# Side-chain chemistry in a minibinder for a Bacillus IDEAL domain-containing protein

A helix that mixes hydrophobic and charged side chains poses a double problem: a partner must cover the nonpolar surface without stranding the neighbouring charges away from water. The site on this target, an IDEAL domain-containing protein from Bacillus, had that character.

Target sequence: MDHKMQKFMKNYYSQTPEQQGNELNVSEALIAEMVLEKSLDDFRREQIKKAIDLSLEQRNKAEFLRLVKELEKIS

Starting 81-residue minibinder: SGAFRALLPVLAQYPLNDVDRRHLDRARQIAYALLRERKDREFVAAGGSGSAAKRQNERDIAAMRGHIDDEFSEIIDVMAQ

Predicted complex (target, then binder):
């Protein structure tokens, strides 16, 4: 993606609502979906890491190994 | 996730203004709505019932809203450089 496309995207999002029409709603939804997917992934990784810490505290080797494999799958 | 990470360098080239802030605020509200819809749908599909399971779903939603907020804060920080 070159500088012209990058500049276009930036200028599009800086326009007034009158200038953007229906494409504004699509662009905002696209941003929202991308943020949501990243946030879901980050939350899942955080939960697995917390579970790994707990398994180490409890000295549960089998659960530790299971969780490490699970974390690798989604990393 | 790859699409999101490709977007950050583009946004870093432009100063933040009031119009961009309003667009990001709208996108944040859309993300909250999509999160709620998705988590509630997953809760029902998993056969969720009882107050403890429902409270856990609400706690998960609250934590995930925090992650959404963090991502939008990063976008704003990048644009405000």
């Amino acid at each position: 993606m070159d500088h012209k496309m990058q500049k276009f995207m930036k200028n599009y999002y800086s326009q007034t609502p009158e200038q953007q029409g229906n494409e504004l709603n699509v662009s905002e939804a696209l941003i929202a979906e991308m943020v949501l997917e990243k946030s879901l992934d980050d939350f899942r990784r955080e939960q697995i890491k917390k579970a790994i810490d707990l398994s180490l505290e409890q000295r549960n080797k089998a659960e530790f190994l299971r969780l490490v494999k699970e974390l690798e799958k989604i990393s | 996730s790859g699409a999101f990470r490709a977007l950050l360098p583009v946004l870093a080239q432009y100063p933040l203004n009031d119009v961009d802030r309003r667009h990001l605020d709208r996108a944040r509200q859309i993300a909250y709505a999509l999160l709620r819809e998705r988590k509630d749908r997953e809760f029902v599909a998993a056969g969720g019932s009882g107050s403890a399971a429902k409270r856990q779903n609400e706690r998960d939603i609250a934590a995930m809203r925090g992650h959404i907020d963090d991502e939008f804060s990063e976008i704003i920080d990048v644009m405000a450089q």

All structures and binding outcomes here were computed, and none was checked by experiment. Each mutant was compared with the parent, meaning the best design up to that point. Residues belong to the binder unless identified as the target's.

(1) I68Y was predicted to make the binder hold the target far more loosely. In helix 3 of the parent, I68 lay against target V35 and made a backbone hydrogen bond to target S39. With tyrosine, no reliable bound arrangement emerged, suggesting that the long aromatic side chain did not fit the space occupied by isoleucine. I68 was kept.

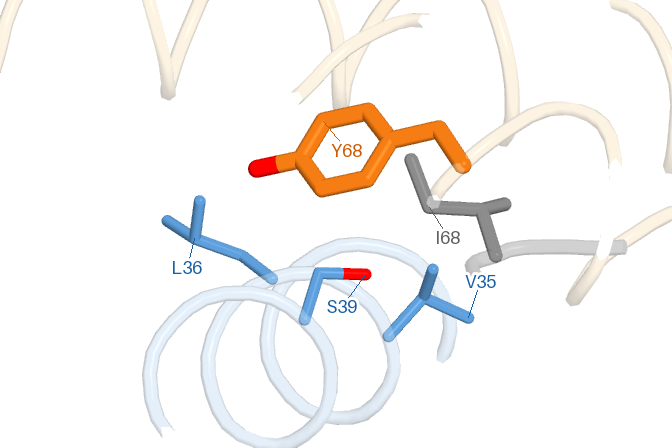
I68Y beside target V35, L36 and S39, with the old side chain in gray, the new one in orange and target residues in blue. Each close-up shows one of several predicted models, with close polar atoms joined by dashes; a bond that most other predictions lack is treated as absent in the text.

(2) F4H/M64Y was a predicted regression from the parent and was dropped. In helix 1, F4 had touched target V35 and K38, whereas the smaller, more polar histidine reached only K38. In helix 3, Y64 preserved the methionine's contacts with target L40 and F43. The binder shifted, bringing L7 to target M9 and V10 to target Y13 but parting D60 from target F43. Either mutation could have been responsible.

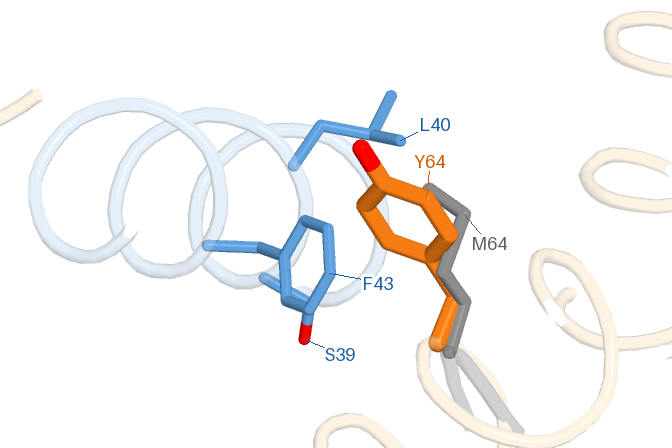
M64Y with target S39, L40 and F43, the parent overlaid on the new pose.

(3) D60E moved predicted binding essentially nowhere. Both acids rested against target F43 from helix 3, although the binder's position shifted. The extra methylene kept the charge and found no new partner, and the parent was retained.

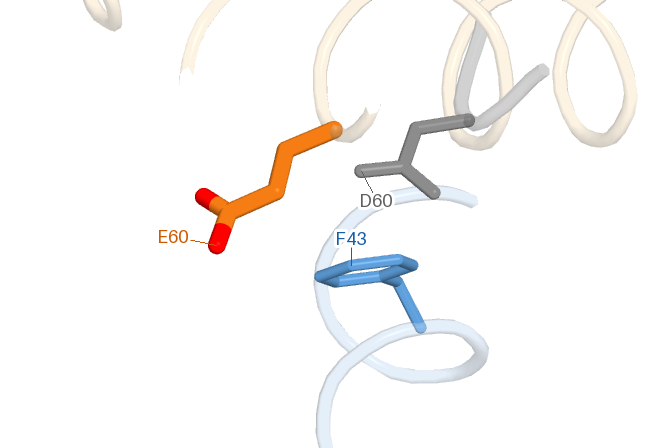
D60E next to target F43.

(4) The computed affinity of the L34R mutant appeared about the same as the parent's. L34, in helix 2, only grazed target E33 and L36, while arginine formed a salt bridge with that glutamate. Ion pairs at an interface's edge often barely repay the cost of shedding water, which may have applied here. Leucine stayed.

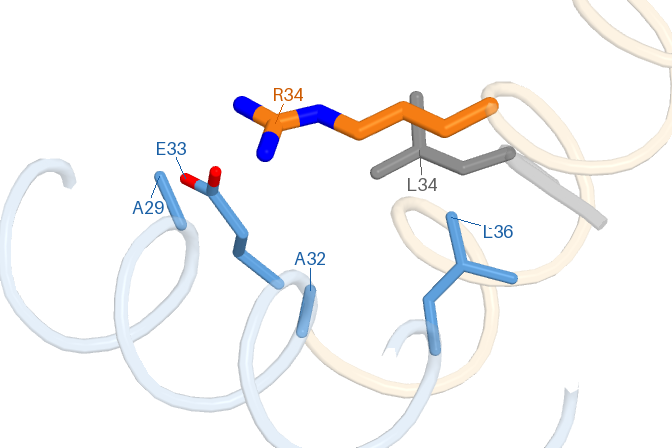
L34R with target A29, A32, E33 and L36.

(5) When L11F/R38Y was introduced, the predicted verdict was no appreciable change, and the parent stood. Position 11 in helix 1, previously without a steady partner, now met target I31. In helix 2, Y38 kept the arginine's contact with target L40 but lost its salt bridge to target E37. The pose shifted, and the gain and loss may have cancelled or each been small.

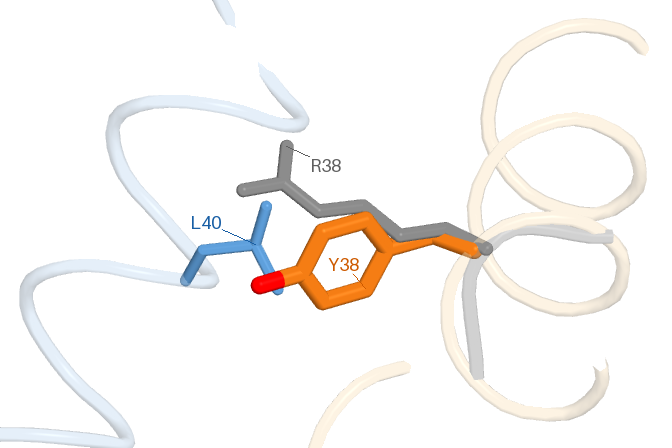
R38Y beside target L40, the parent overlaid on the new pose.

(6) With the binder carrying H23R, its modelled affinity held steady. H23, in helix 2, had touched target L24 and hydrogen-bonded to target E28. In a shifted pose, arginine lay along that glutamate and formed a salt bridge with it, but left the leucine. This apparently even exchange was not adopted.

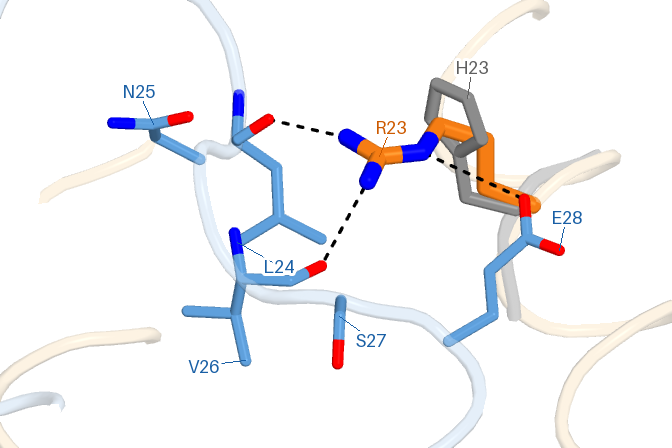
H23R with target L24 through E28, the parent overlaid on the new pose.

(7) A31M/H67N was predicted to bind far more loosely and was discarded. A31, in helix 2, had faced target A32, while H67, in helix 3, had contacted target S39 and F43 and hydrogen-bonded to target E46. The mutant could not be placed with confidence. Two facing alanines leave little room for methionine, so crowding was plausible, but the loss of the histidine ring could also have mattered.

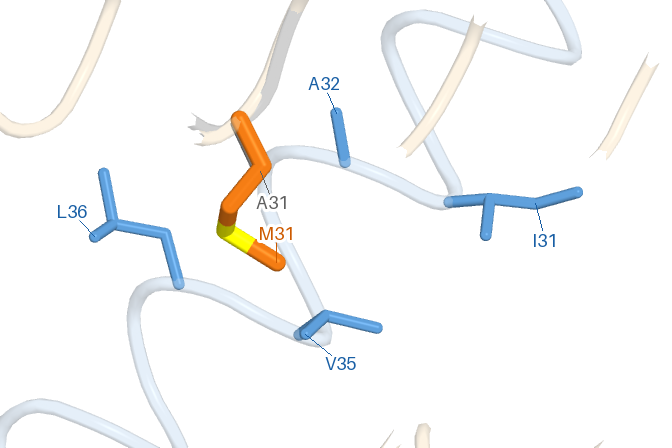
A31M with target I31, A32, V35 and L36, the mutant overlaid on the parent's pose.

(8) L11Y registered no real change from the parent in predicted binding. Leucine had lacked a consistent contact, and tyrosine merely brushed target I31 as the binder shifted. As in mutant 5, a ring here brought no evident benefit, so L11 remained.

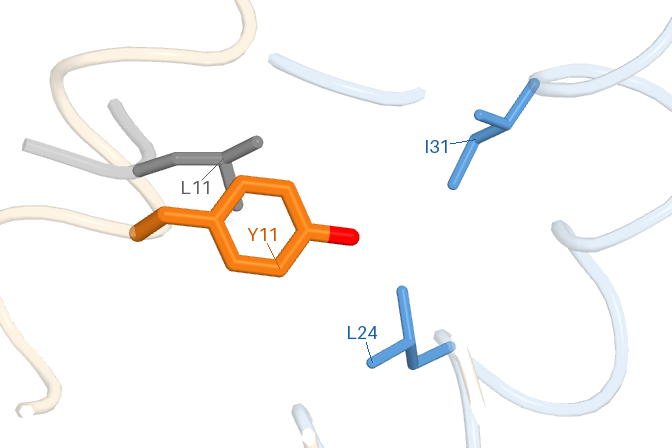
L11Y near target L24 and I31, the parent overlaid on the new pose.

(9) L34E pushed computed binding neither up nor down and was not kept. Glutamate retained only the faint contact with target L36. Elsewhere, L7, V10 and Y14 picked up target F8, M9 and Y12, respectively. Since leucine, arginine and glutamate all fared alike, position 34 probably contributed little.

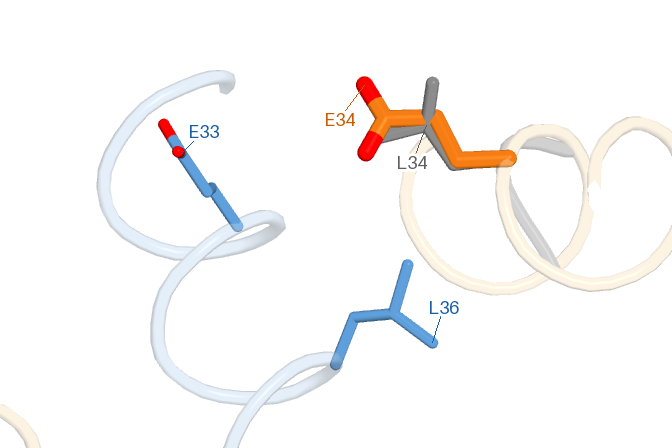
L34E near target E33 and L36, the parent overlaid on the new pose.

(10) The predicted affinity of R5K/L35D was far below that of the parent, which was retained. R5, in helix 1, had scarcely reached target K38, whereas L35, in helix 2, had nestled against target L36. The mutant gave no dependable model of the complex. Placing a carboxylate against a leucine seemed a likelier cause than exchanging two basic residues, although neither mutation was tested alone.

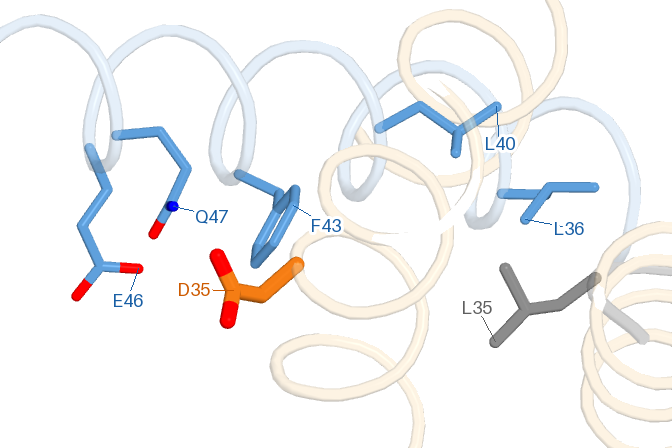
L35D with target L36, L40, F43, E46 and Q47, the mutant overlaid on the parent's pose.

(11) When A27Y/L34A was introduced, the prediction was severe impairment, and both mutations were dropped. A27, in helix 2, had sat against target E28 and I31, while L34 had been marginal. No trustworthy pose remained. Given the tolerance already seen at position 34, suspicion fell on the bulk of tyrosine at position 27.

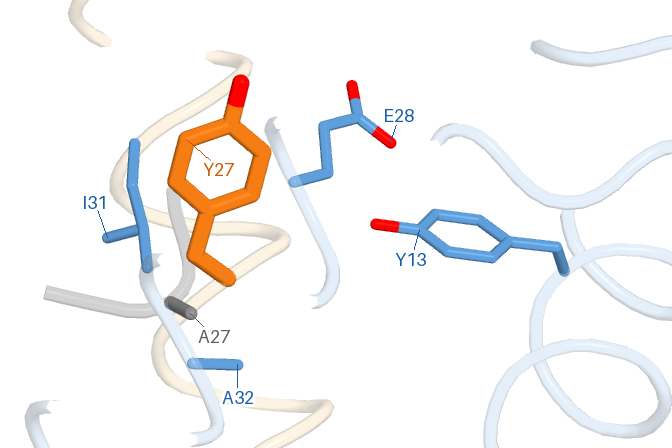
A27Y with target Y13, E28, I31 and A32.

(12) With I30Y/L35F in helix 2, the binder's expected affinity fell. I30 had contacted target E28 and A32, but tyrosine kept only E28. F35 added target L40 to the existing contact with target L36. The binder shifted: M64 gained target S39, but R38 left target L40, and I68 lost its hold on target V35 and S39. One or both rings may have levered the helices out of place. The parent was kept.

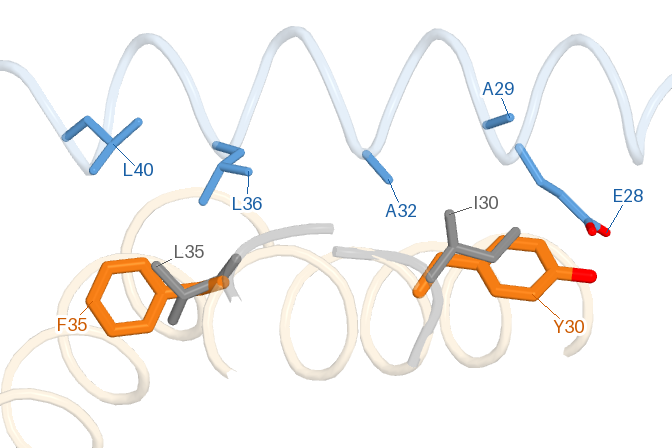
I30Y/L35F with target E28, A29, A32, L36 and L40.

(13) D20N was predicted to bind the target more tightly. D20, in helix 2, had barely reached target Y13. Asparagine hydrogen-bonded to the backbone of N22 and L24 in a target loop and also leaned on that leucine. Its amide can donate hydrogen bonds, which a carboxylate cannot, and this probably explained the gain. In addition, L7 met target V26 and I31, and V10 met target F8. This mutant became the parent.

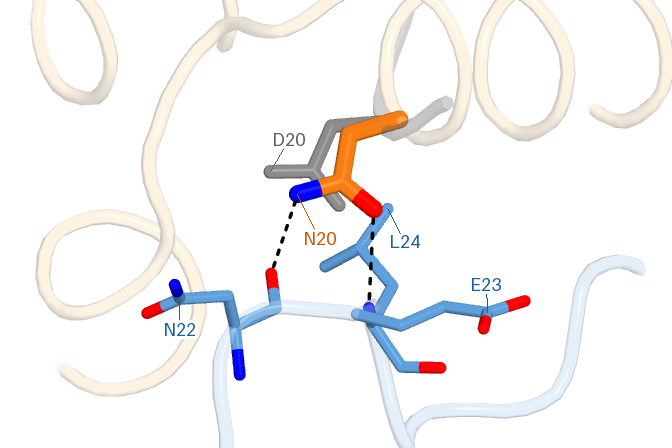
D20N with target N22, E23 and L24, the earlier binder overlaid on the new pose.

(14) F4W amounted to no predicted change from the new parent. Both rings lay against target M34, V35 and K38, so the larger indole apparently added little. Elsewhere, Y14 gained a hydrogen bond to target N25, and L7 lost target I31. F4 was retained.

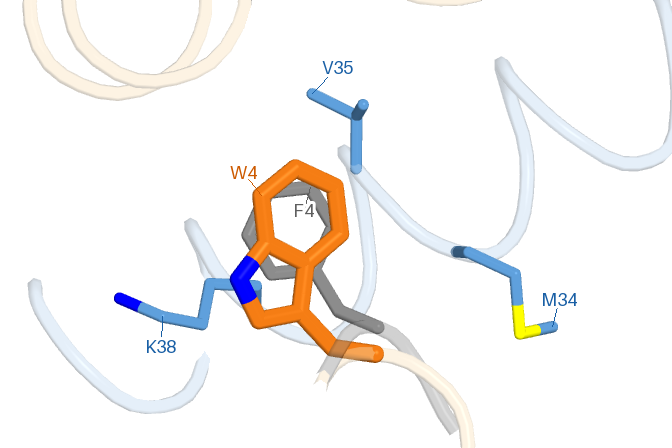
F4W with target M34, V35 and K38.

(15) S1D/E71Q left modelled binding basically where it was. At the N-terminus, D1 kept the serine's contact with target K38 and added salt bridges to target K38 and R45, but approached the like charges of target D41 and D42. In helix 3, Q71 still touched target V35 and K38, giving up the salt bridge to K38 while replacing a repulsion from D42 with a hydrogen bond. Each mutation seemed to trade a benefit against a cost, and neither was carried forward.

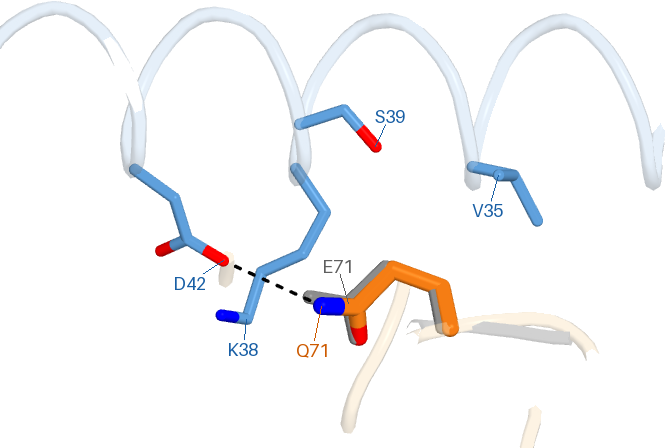
E71Q with target V35, K38, S39 and D42.

(16) The predicted affinity of H67L/E71N was higher than the parent's. L67 maintained the histidine's contacts with target S39, D42 and F43, and touched target E46 instead of hydrogen-bonding to it. N71 surrendered the glutamate's packing and salt bridge, but escaped the like charge of target D42 and hydrogen-bonded to target K38, S39 and D42. Y14 also gained a hydrogen bond to target N25. Leucine plausibly suited the aromatic neighbour, and a short neutral amide the mixed charges, though their contributions could not be separated. Both joined D20N in the parent.

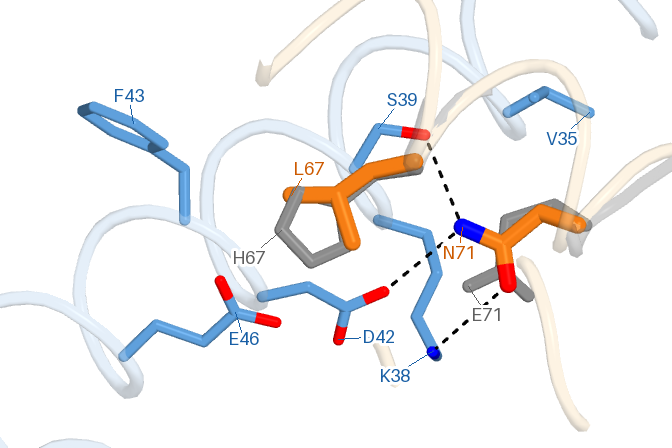
H67L/E71N with target V35, K38, S39, D42, F43 and E46.

(17) With the binder carrying F72I, its computed affinity held steady. F72, in helix 3, had spanned target I31 and V35, whereas isoleucine reached only V35. Farther away, the contacts of Y14 and H23 with the target loop rearranged, and Q13 left target Y12. A smaller hydrophobic residue apparently sufficed, but offered no advantage, so F72 stayed.

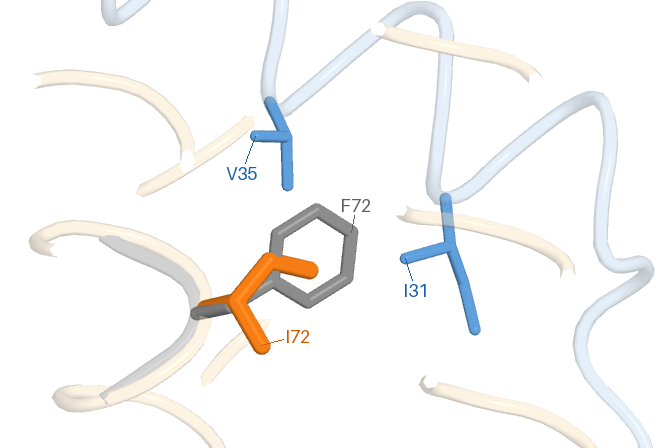
F72I with target I31 and V35.

The best design overall was mutant 16, which carried D20N/H67L/E71N. It was predicted to bind far better than the starting design, and its interface was modelled with confidence.

Final sequence: SGAFRALLPVLAQYPLNDVNRRHLDRARQIAYALLRERKDREFVAAGGSGSAAKRQNERDIAAMRGLIDDNFSEIIDVMAQ

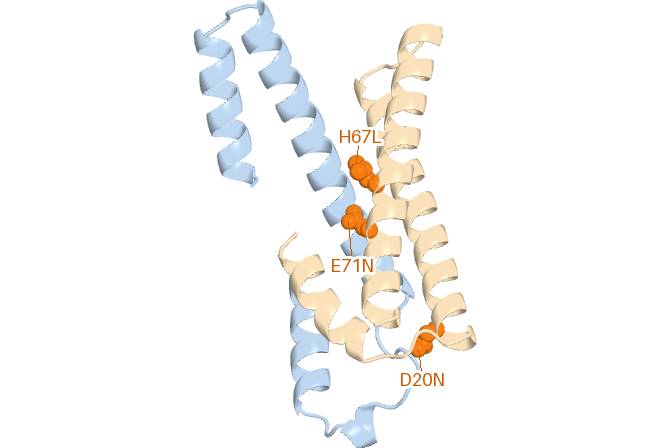
The whole final complex, with the target in pale blue, the binder in pale orange and the side chains of N20, L67 and N71 as orange spheres.

The predictions favored a closely fitted nonpolar face along the target helix. F4, I68 and F72 covered target V35, the small A27 and A31 met target I31 and A32, L35 met target L36, and M64 and L67 flanked target F43. Around this core, they favored neutral amides: N20 against the backbone of the target loop and, in company with L67, N71 between target K38 and D42.

The changes to avoid were extra bulk at position 68 and, judging less certainly from double mutants, bulk at positions 27, 30 and 31 or a charge at position 35. Larger rings at positions 4 and 11, and new salt bridges from positions 1, 23 and 34, brought no predicted gain.